# Engineering an antibody Fv against acyl carrier protein

The binder covered a largely acidic surface of bacterial acyl carrier protein, where helices and loops presented aspartates and glutamates beside a few hydrophobic and basic side chains.

Target: MDKNQINQEVTDLLVKLFELDAADITPESRLYEDLELDSIDAVDMVVHLQKRTGKKIRPEMFRSVRTVQDVVDAVEQLIHEG

Starting Fv: VH: QVQLQQPGSELVRPGASVKLSCKASGYTLTKALIHWVKQRPGQGLEWIGNIRMSNGDTNYNEKFKRKATLTVDTSSNTAYMELSSLTSEDSAVYFCTVRRGVYWGQGTSVTVSS VL: DVVMTQTPLSLPVSLGDQASISCRSSQSVLDDLGITLLHWYLQKPGQSPKLLIYKASNRLSGVPDRFSGSGSGTDFTLKISRVEAEDLGVYFCSQSLEDPHTFGGGTKLEIK

In silico complex, binder last:
């Protein structure tokens, strides 16, 4: 899975999980400040990323994640490590 | 905190129209998807449709497509639903809800009096 | 339209009992991303619905852990392990996979 595919999967997930408009999602979009997610939404995102990737994702892996690009980069790293 | 303010009641005549408001406050909801739900006394809940606050894009339950018109006013952070050609079947409580059902208005009770 | 069928319509209980409410959808409510778009609400008299469980099994923050949701495909269950007085009211399931979104007919949880 290349980086463009990962980005599309993350965008689709955000749209579907959180009723977001894809047009409002950019690599620079901040998860909490711009997309208005909260800690409950973060847990939900982690659960679904584990289902999609088949990788075990611990919540602490996302402690430093702030933007959509950060999520994409974290997913890419997990996929390539395994 | 998010609050969705709706008028408590509206009394209207058959054949008329009524425009119901749902004013959001509490944080930035300019990108919210606002859903409208009908509940007749002693009956279940019916989804009417939704509208995107930021651009006014709508989706309607086909059942309500000729009954309800959804609009927004982004400058006042308010969503509206206009119900037209009112009949007794339109007497109900109408709710607005956002954030995937986490926040609900208290509902507007519409009574169509013959 | 996806039909949501709840059973029972009325569920009389004593405080402290376990309660179990069933919701069946006329078709799967699992989307192409693996998300089950089935939710549970409680509505008390004169109030708006309050979300309890979203996406089949996730408790909303502030909902007591005596509430649990389970199921997959078309069959879903809400359980209350020890009913308290504040749990009384009408429970609705809903699906948000297909437009129009649809609700079950409700289950009234009431004291015997």
């Amino acid at each position: 899975m290349d980086k463009n595919q990962i980005n599309q999967e993350v965008t689709d997930l955000l749209v579907k999980l959180f009723e977001l408009d894809a047009a409002d999602i950019t690599p620079e979009s901040r998860l909490y400040e711009d997309l208005e997610l909260d800690s409950i939404d973060a847990v939900d995102m982690v659960v679904h990323l584990q289902k999609r990737t088949g990788k075990k994702i611990r919540p602490e892996m996302f402690r430093s994640v702030r933007t959509v690009q950060d999520v994409v980069d974290a997913v890419e790293q997990l996929i390539h490590e395994g | 905190q998010v609050q969705l303010q709706q008028p408590g009641s509206e009394l209207v005549r058959p054949g008329a129209s009524v425009k119901l408001s749902c004013k959001a406050s509490g944080y930035t909801l300019t990108k919210a998807l606002i859903h409208w739900v009908k509940q007749r006394p002693g009956q279940g809940l019916e989804w009417i449709g939704n509208i995107r606050m930021s651009n006014g894009d709508t989706n309607y339950n086909e059942k309500f497509k000729r009954k309800a018109t959804l609009t927004v006013d982004t400058s006042s952070n308010t969503a509206y639903m206009e119900l037209s050609s009112l009949t007794s079947e339109d007497s109900a409580v109408y709710f607005c809800t956002v954030r995937r059902g986490v926040y609900w208005g208290q509902g507007t009770s519409v009574t169509v009096s013959s | 339209d996806v039909v949501m069928t709840q059973t029972p319509l009325s569920l009389p209980v004593s405080l402290g009992d376990q309660a179990s409410i069933s919701c069946r959808s006329s078709q799967s409510v699992l989307d192409d991303l693996g998300i089950t778009l089935l939710h549970w609400y409680l509505q008390k008299p004169g109030q708006s619905p309050k979300l309890l469980i979203y996406k089949a099994s996730n408790r909303l923050s502030g909902v007591p852990d005596r509430f649990s949701g389970s199921g997959s495909g078309t069959d879903f269950t809400l359980k209350i392990s020890r009913v308290e007085a504040e749990d009384l009211g009408v429970y609705f399931c809903s699906q948000s996979l297909e437009d129009p979104h649809t609700f079950g007919g409700g289950t009234k949880l009431e004291i015997k």

All structures and effects were computed rather than measured, by comparing predicted interfaces. Each step mutated the template, the best design so far. Numbering runs sequentially along each chain, and three-letter residue names without a chain label belong to the target.

## Step 1

Light-chain L37F, Y54S and K55W came first. The leucine had no steady contact, the tyrosine lay against Ile40 and Asp44, and the lysine paired with Asp44 and hydrogen-bonded to the Leu17 backbone.

Put simply, the mutations made the binder stick more tightly in the prediction, and this became the template. Light-chain Phe37 met Lys16, light-chain Trp55 covered Leu17 and His48, and heavy-chain Arg100 took over pairing with Asp44. Added aromatic packing probably outweighed the tyrosine's loss.

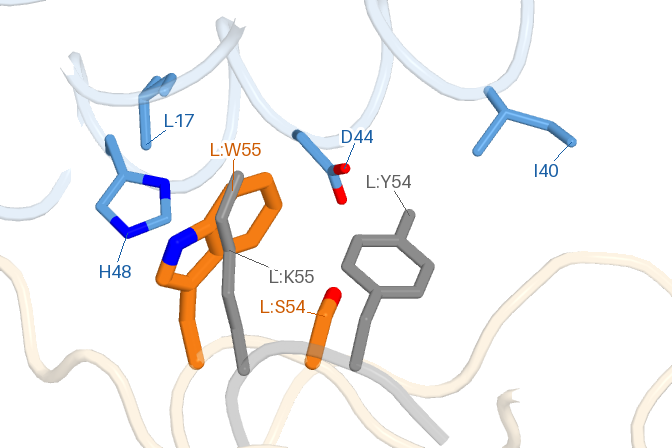
Light-chain K55W and Y54S (old side chains gray, new orange) are shown with target Leu17, Ile40, Asp44 and His48 (blue). Dashes in these pictures mark polar contacts in a single prediction; the text counts only contacts that most of the models share.

## Step 2

Heavy-chain R100A removed an arginine that bonded to Asp41, Asp44 and the Leu17 backbone. Light-chain I35V shortened an isoleucine touching Leu13, Lys16, Leu17 and His48.

In this variant, predicted recognition was poorer, and the template stood. The alanine reached only Glu19 and the valine only His48, suggesting losses in both charge pairing and packing.

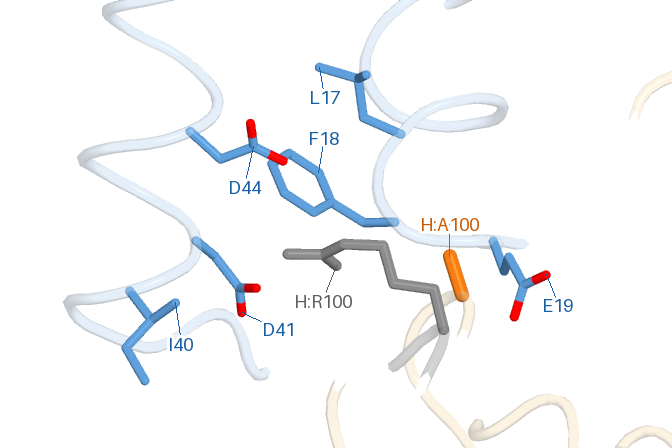
Heavy-chain R100A is shown with target Leu17, Glu19, Asp41 and Asp44.

## Step 3

The mutations were heavy-chain Y27K and K31Y with light-chain D31E. The tyrosine had grazed Glu36, the lysine touched Asp24, Glu36 and the Asp34 backbone, and the aspartate paired with Lys16.

The predicted effect was a looser hold. Light-chain Glu31 kept the salt bridge and heavy-chain Lys27 met Glu36, but heavy-chain Tyr31 touched only Asp24. Lysine probably suited that acidic patch better.

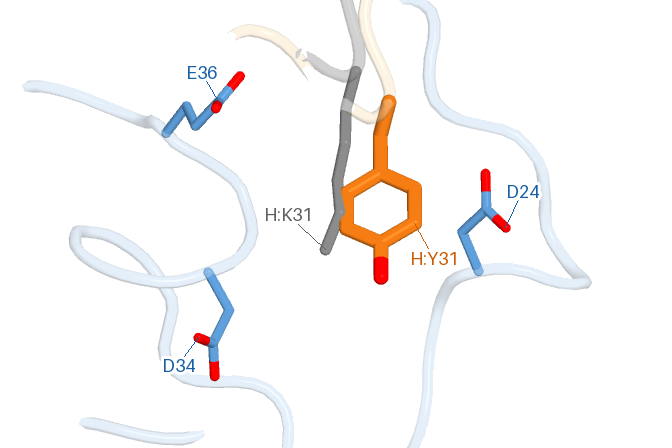
Heavy-chain K31Y is shown with target Asp24, Asp34 and Glu36.

## Step 4

Heavy-chain N55R and the light-chain reversion S54Y replaced residues that only brushed Asp21 and Asp44, respectively.

Put simply, the pair was predicted to make the binder stick more tightly, and both were kept. The arginine formed a salt bridge with Asp21, while the tyrosine lay against Asp44 and hydrogen-bonded to it. Longer side chains apparently closed the gaps to these carboxylates.

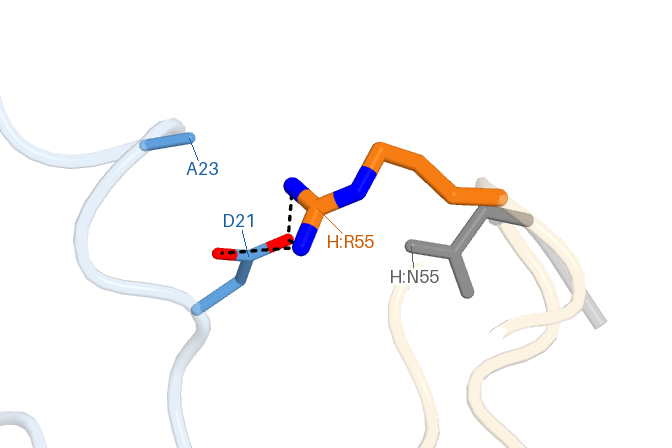
Heavy-chain N55R is shown with target Asp21 and Ala23.

## Step 5

Heavy-chain R55V and light-chain Y54L replaced those same partners of Asp21 and Asp44.

In this variant, modelled recognition was poorer. Neither new residue made steady contact, consistent with aliphatic side chains offering a carboxylate neither charge nor a hydrogen bond.

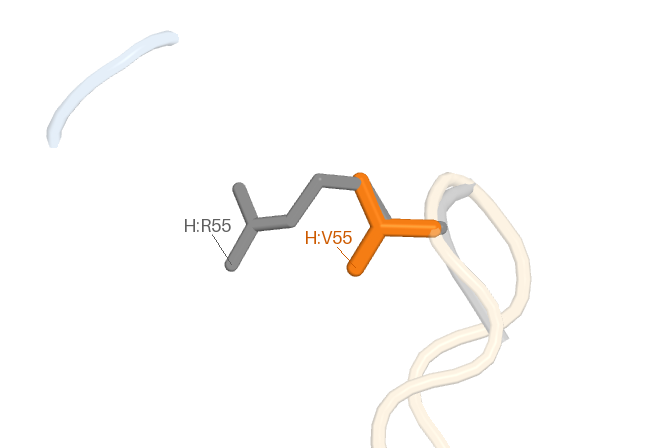
Heavy-chain R55V is shown with the old binder laid onto the new pose.

## Step 6

Heavy-chain T30N, H35N and R52K accompanied light-chain D32Q. The threonine had skimmed Glu36, the histidine hydrogen-bonded to Glu19, the arginine held the Glu19 backbone and touched Asp21, and the aspartate engaged Lys16 and Arg52.

The computed hold was far looser. The binder could not be placed reliably, so disrupted bonding around Glu19 and Lys16 remained only a plausible cause.

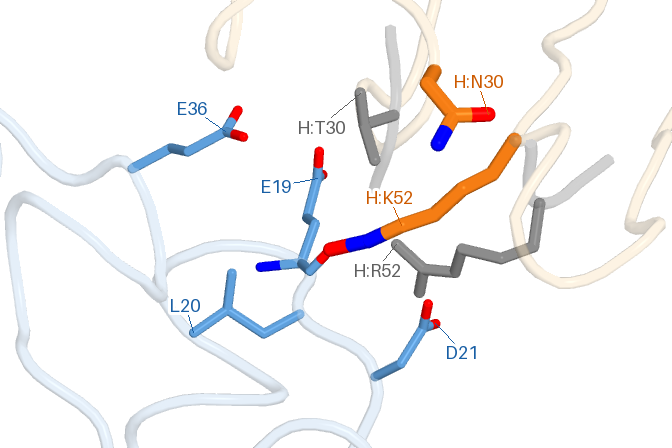
Heavy-chain R52K and T30N are shown with target Glu19, Asp21 and Glu36.

## Step 7

Heavy-chain M53G and D57K joined light-chain D32E and L97R. Only light-chain Asp32 had made steady contact, pairing with Lys16 and bonding through its backbone to Arg52.

Put simply, the binder was predicted to stick more tightly, and all four mutations entered the template. The glutamate preserved those interactions, and the other three still lacked steady contact. Heavy-chain Arg52 gained packing against Leu20, as did light-chain Ile35 against Lys16. Direct contacts explained little, although added positive charge may have suited the acidic target.

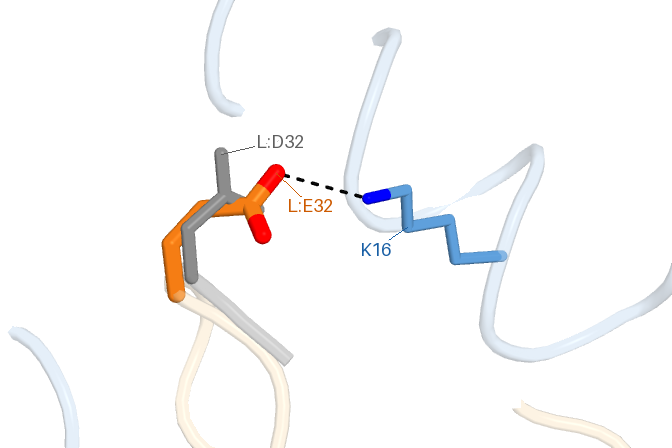
Light-chain D32E is shown with target Lys16.

## Step 8

Heavy-chain R100S came with light-chain E32W, F37Q and W55E. The arginine had engaged Leu17 through Glu19 and Asp41, the glutamate and phenylalanine met Lys16, and the tryptophan covered Leu17, Asp44 and His48.

In this variant, predicted recognition was much poorer, with no dependable arrangement of the complex. Lost salt bridges and a new carboxylate near Asp44 were possible causes.

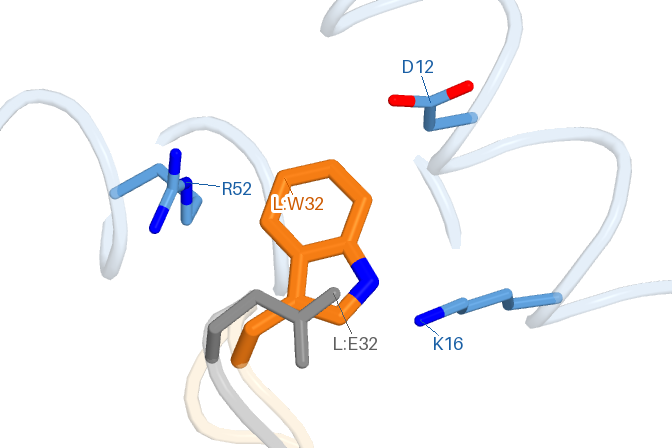
Light-chain E32W, laid onto the template's pose, is shown with target Asp12, Lys16 and Arg52.

## Step 9

Heavy-chain R99N accompanied light-chain G34H, Y54N and W55A. The arginine had paired with Asp38 and Asp41, the glycine grazed His48 and Lys51, and both aromatic residues touched Asp44.

The modelled hold became far looser. Heavy-chain Asn99 lost steady contact, and the other replacements touched only lightly. A new hydrogen bond from light-chain Asn58 to Asp44 apparently could not offset the missing charge and packing.

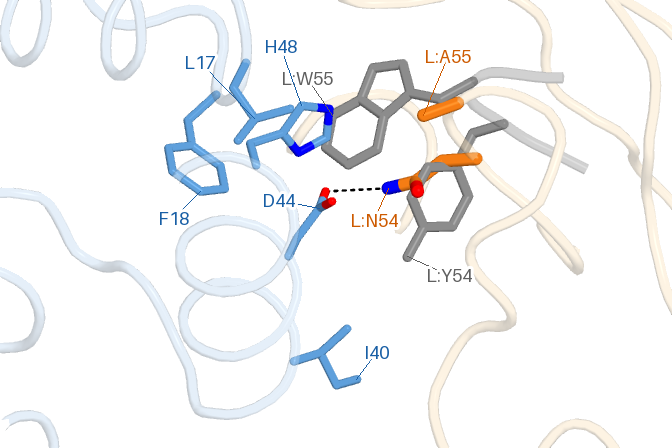
Light-chain W55A and Y54N are shown with target Leu17, Asp44 and His48.

## Step 10

Heavy-chain L33Q and R52D joined light-chain D31H. The leucine had rested on Glu19, the arginine bonded to the Glu19 and Leu20 backbone, and the aspartate paired with Lys16.

Put simply, this binder was expected to stick far less tightly. Its placement was uncertain, but an aspartate facing Glu19 and Asp21 would probably be repelled.

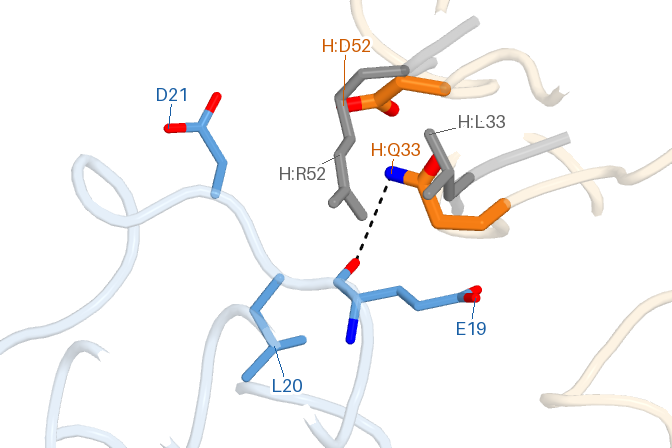
Heavy-chain R52D and L33Q are shown with target Glu19, Leu20 and Asp21.

## Step 11

Light-chain I35W and W55T replaced the isoleucine against Leu13, Lys16 and Leu17 and the tryptophan against Leu17, Asp44 and His48.

In this variant, computed recognition was much poorer. The new tryptophan reached Asp12, Leu13 and His48, while the threonine made no lasting contact. Neither covered Leu17, which likely cost hydrophobic packing.

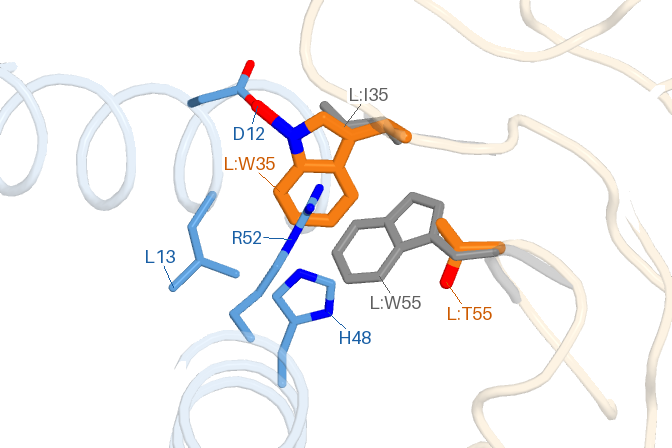
Light-chain I35W and W55T are shown with target Asp12, Leu13 and His48, the old binder laid onto the new pose.

## Step 12

Heavy-chain K31F, L33D and R55S came with light-chain D31N. The old residues had contacted, respectively, the Asp34 backbone, Glu19, the Asp21 and Asp24 pair, and Lys16.

The predicted hold was far looser, and no trustworthy complex emerged. Removing positive charges while adding an acid beside Glu19 probably spoiled the electrostatic match.

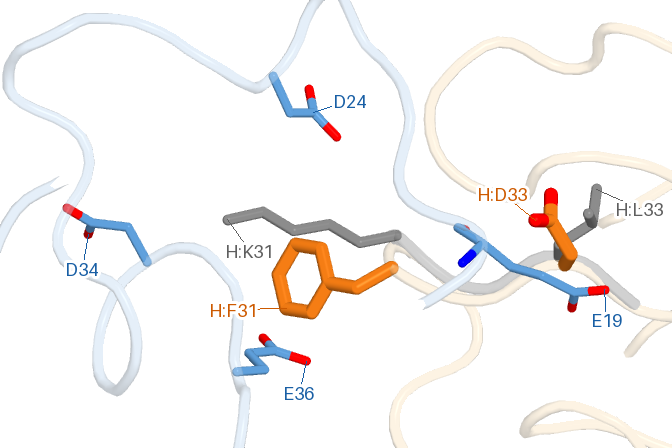
Heavy-chain K31F and L33D, laid onto the template's pose, are shown with target Glu19, Asp24 and Asp34.

## Step 13

Heavy-chain T28S and R55S accompanied light-chain E32D and W55K. The threonine had no steady partner, the arginine paired with Asp21 and Asp24, the glutamate engaged Lys16 and Arg52, and the tryptophan covered Leu17, Asp44 and His48.

Put simply, the modelled binder stuck much less tightly. Light-chain Lys55 regained its original contacts, but heavy-chain Ser55 lost touch with the target, and light-chain Asp32 and light-chain Tyr54 lacked the hydrogen bonds to Arg52 and Asp44. These losses apparently outweighed the restored salt bridge.

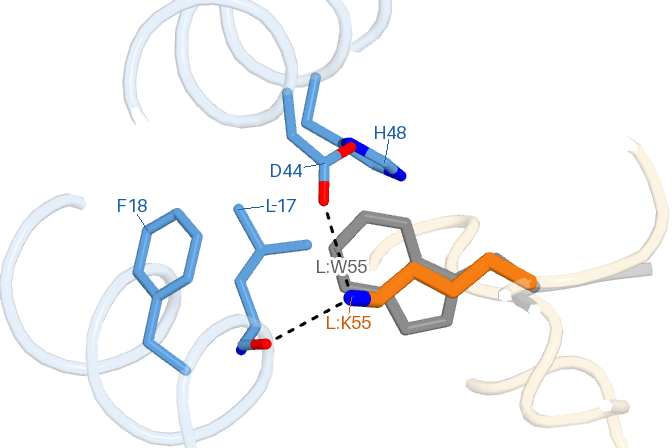
Light-chain W55K is shown with target Leu17, Asp44 and His48.

## Step 14

Heavy-chain R52K joined light-chain I35G, F37I and H101Q. The arginine had spanned Glu19 through Asp21, the isoleucine and phenylalanine lay against the Lys16 helix, and the histidine brushed Glu19.

In this variant, predicted recognition was far poorer, and contacts could not be assigned confidently. Lysine may have failed to reproduce arginine's hydrogen bonds, while smaller side chains likely sacrificed packing.

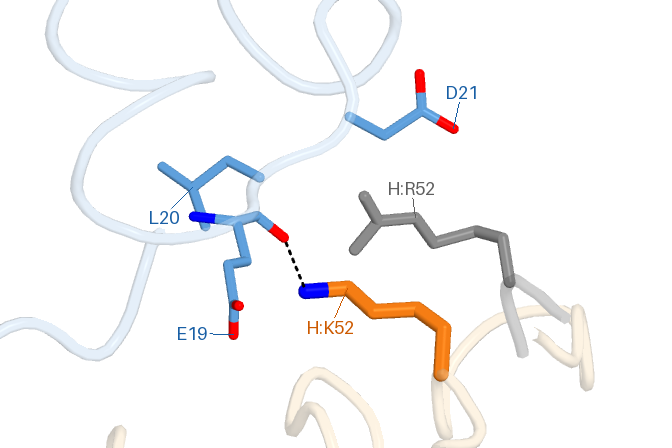
Heavy-chain R52K is shown with target Glu19, Leu20 and Asp21.

## Step 15

Heavy-chain S54R came with light-chain L33E, G34Y and W55M. The serine and glycine had made only glancing contacts, the leucine touched Asp12 and Lys16, and the tryptophan covered Leu17, Asp44 and His48.

The computed hold was much looser. Heavy-chain Arg54 paired with Asp21 and Asp24, but heavy-chain Arg55 lost those partners. Light-chain Glu33 paired with Arg52 yet approached Glu9, and the methionine retained only Leu17. Repulsion and reduced packing probably contributed.

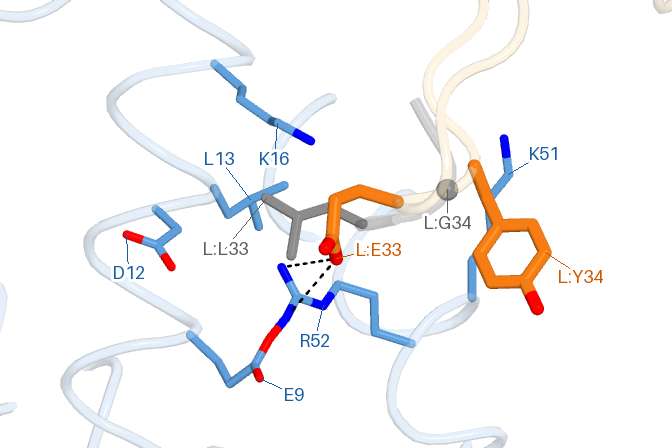
Light-chain L33E and G34Y are shown with target Glu9, Lys16, Lys51 and Arg52.

## Step 16

Light-chain D31R and W55M replaced the aspartate paired with Lys16 and the tryptophan over Leu17, Asp44 and His48.

Put simply, the pair was predicted to make the binder stick far less tightly. No reliable pose resulted. Because the methionine had allowed one in step 15, repulsion between the new arginine and Lys16 was a likely contributor.

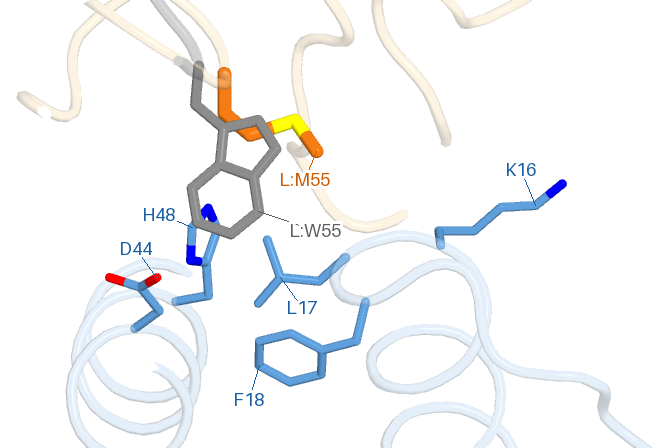
Light-chain W55M is shown with target Leu17, Asp44 and His48.

## Step 17

Heavy-chain K31V and R100L replaced the lysine bonded to the Asp34 backbone and the arginine bonded to Asp41 and the Leu17 and Phe18 backbone.

In this variant, modelled recognition was much poorer. The binder shifted, with the valine against Leu20 and Glu36 and the leucine against Glu19, and heavy-chain Arg99 lost Asp38. Hydrophobic contacts apparently could not replace the charged anchors.

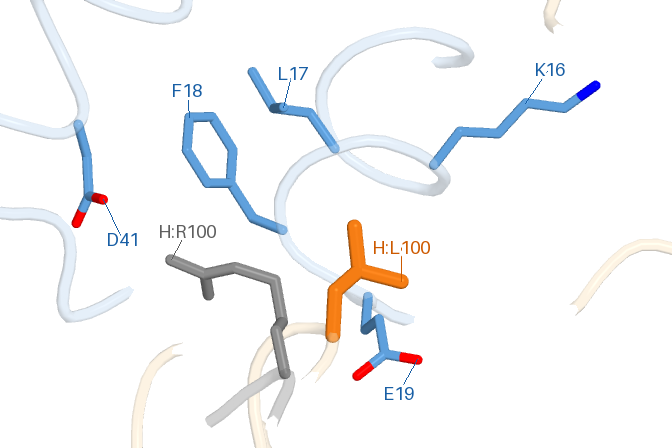
Heavy-chain R100L is shown with target Leu17, Phe18, Glu19 and Asp41.

## What the target favored

The step 7 template was best overall, with a confidently modelled interface and far better predicted binding than the start. It carried heavy-chain M53G, N55R and D57K and light-chain D32E, L37F, K55W and L97R.

Final Fv: VH: QVQLQQPGSELVRPGASVKLSCKASGYTLTKALIHWVKQRPGQGLEWIGNIRGSRGKTNYNEKFKRKATLTVDTSSNTAYMELSSLTSEDSAVYFCTVRRGVYWGQGTSVTVSS VL: DVVMTQTPLSLPVSLGDQASISCRSSQSVLDELGITFLHWYLQKPGQSPKLLIYWASNRLSGVPDRFSGSGSGTDFTLKISRVEAEDLGVYFCSQSREDPHTFGGGTKLEIK

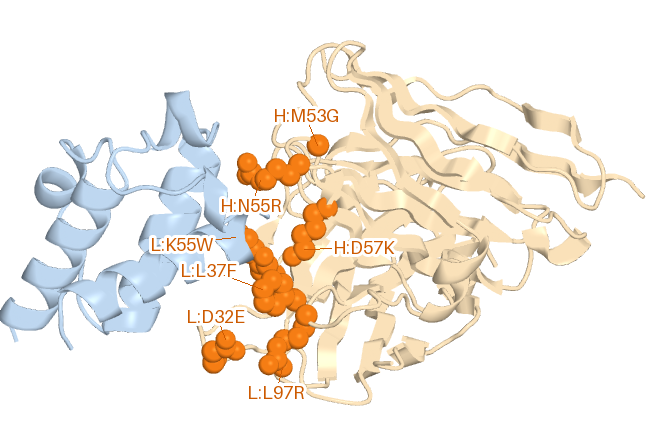
The final complex is shown with the target pale blue, the binder pale orange and side chains differing from the start as orange spheres.

Mutations always came in groups, so individual preferences remained inferences. On the heavy chain, the predictions favored long, positive side chains facing acidic sites: arginine at 52 for the Glu19 and Leu20 backbone, at 55 for Asp21 and Asp24, at 99 for Asp38 and Asp41, and at 100 for Asp41 and the Leu17 and Phe18 backbone. Heavy-chain Lys31 held the Asp34 backbone, while heavy-chain Leu33 and heavy-chain His35 flanked Glu19.

On the light chain, they favored acids at 31 and 32 facing Lys16, hydrophobic residues at 33, 35 and 37 along its helix, tyrosine at 54 for Asp44, and tryptophan at 55 over Leu17 and His48. They disfavored removing the arginines, shrinking the aromatic residues, or placing like charges together, even when a new salt bridge formed nearby.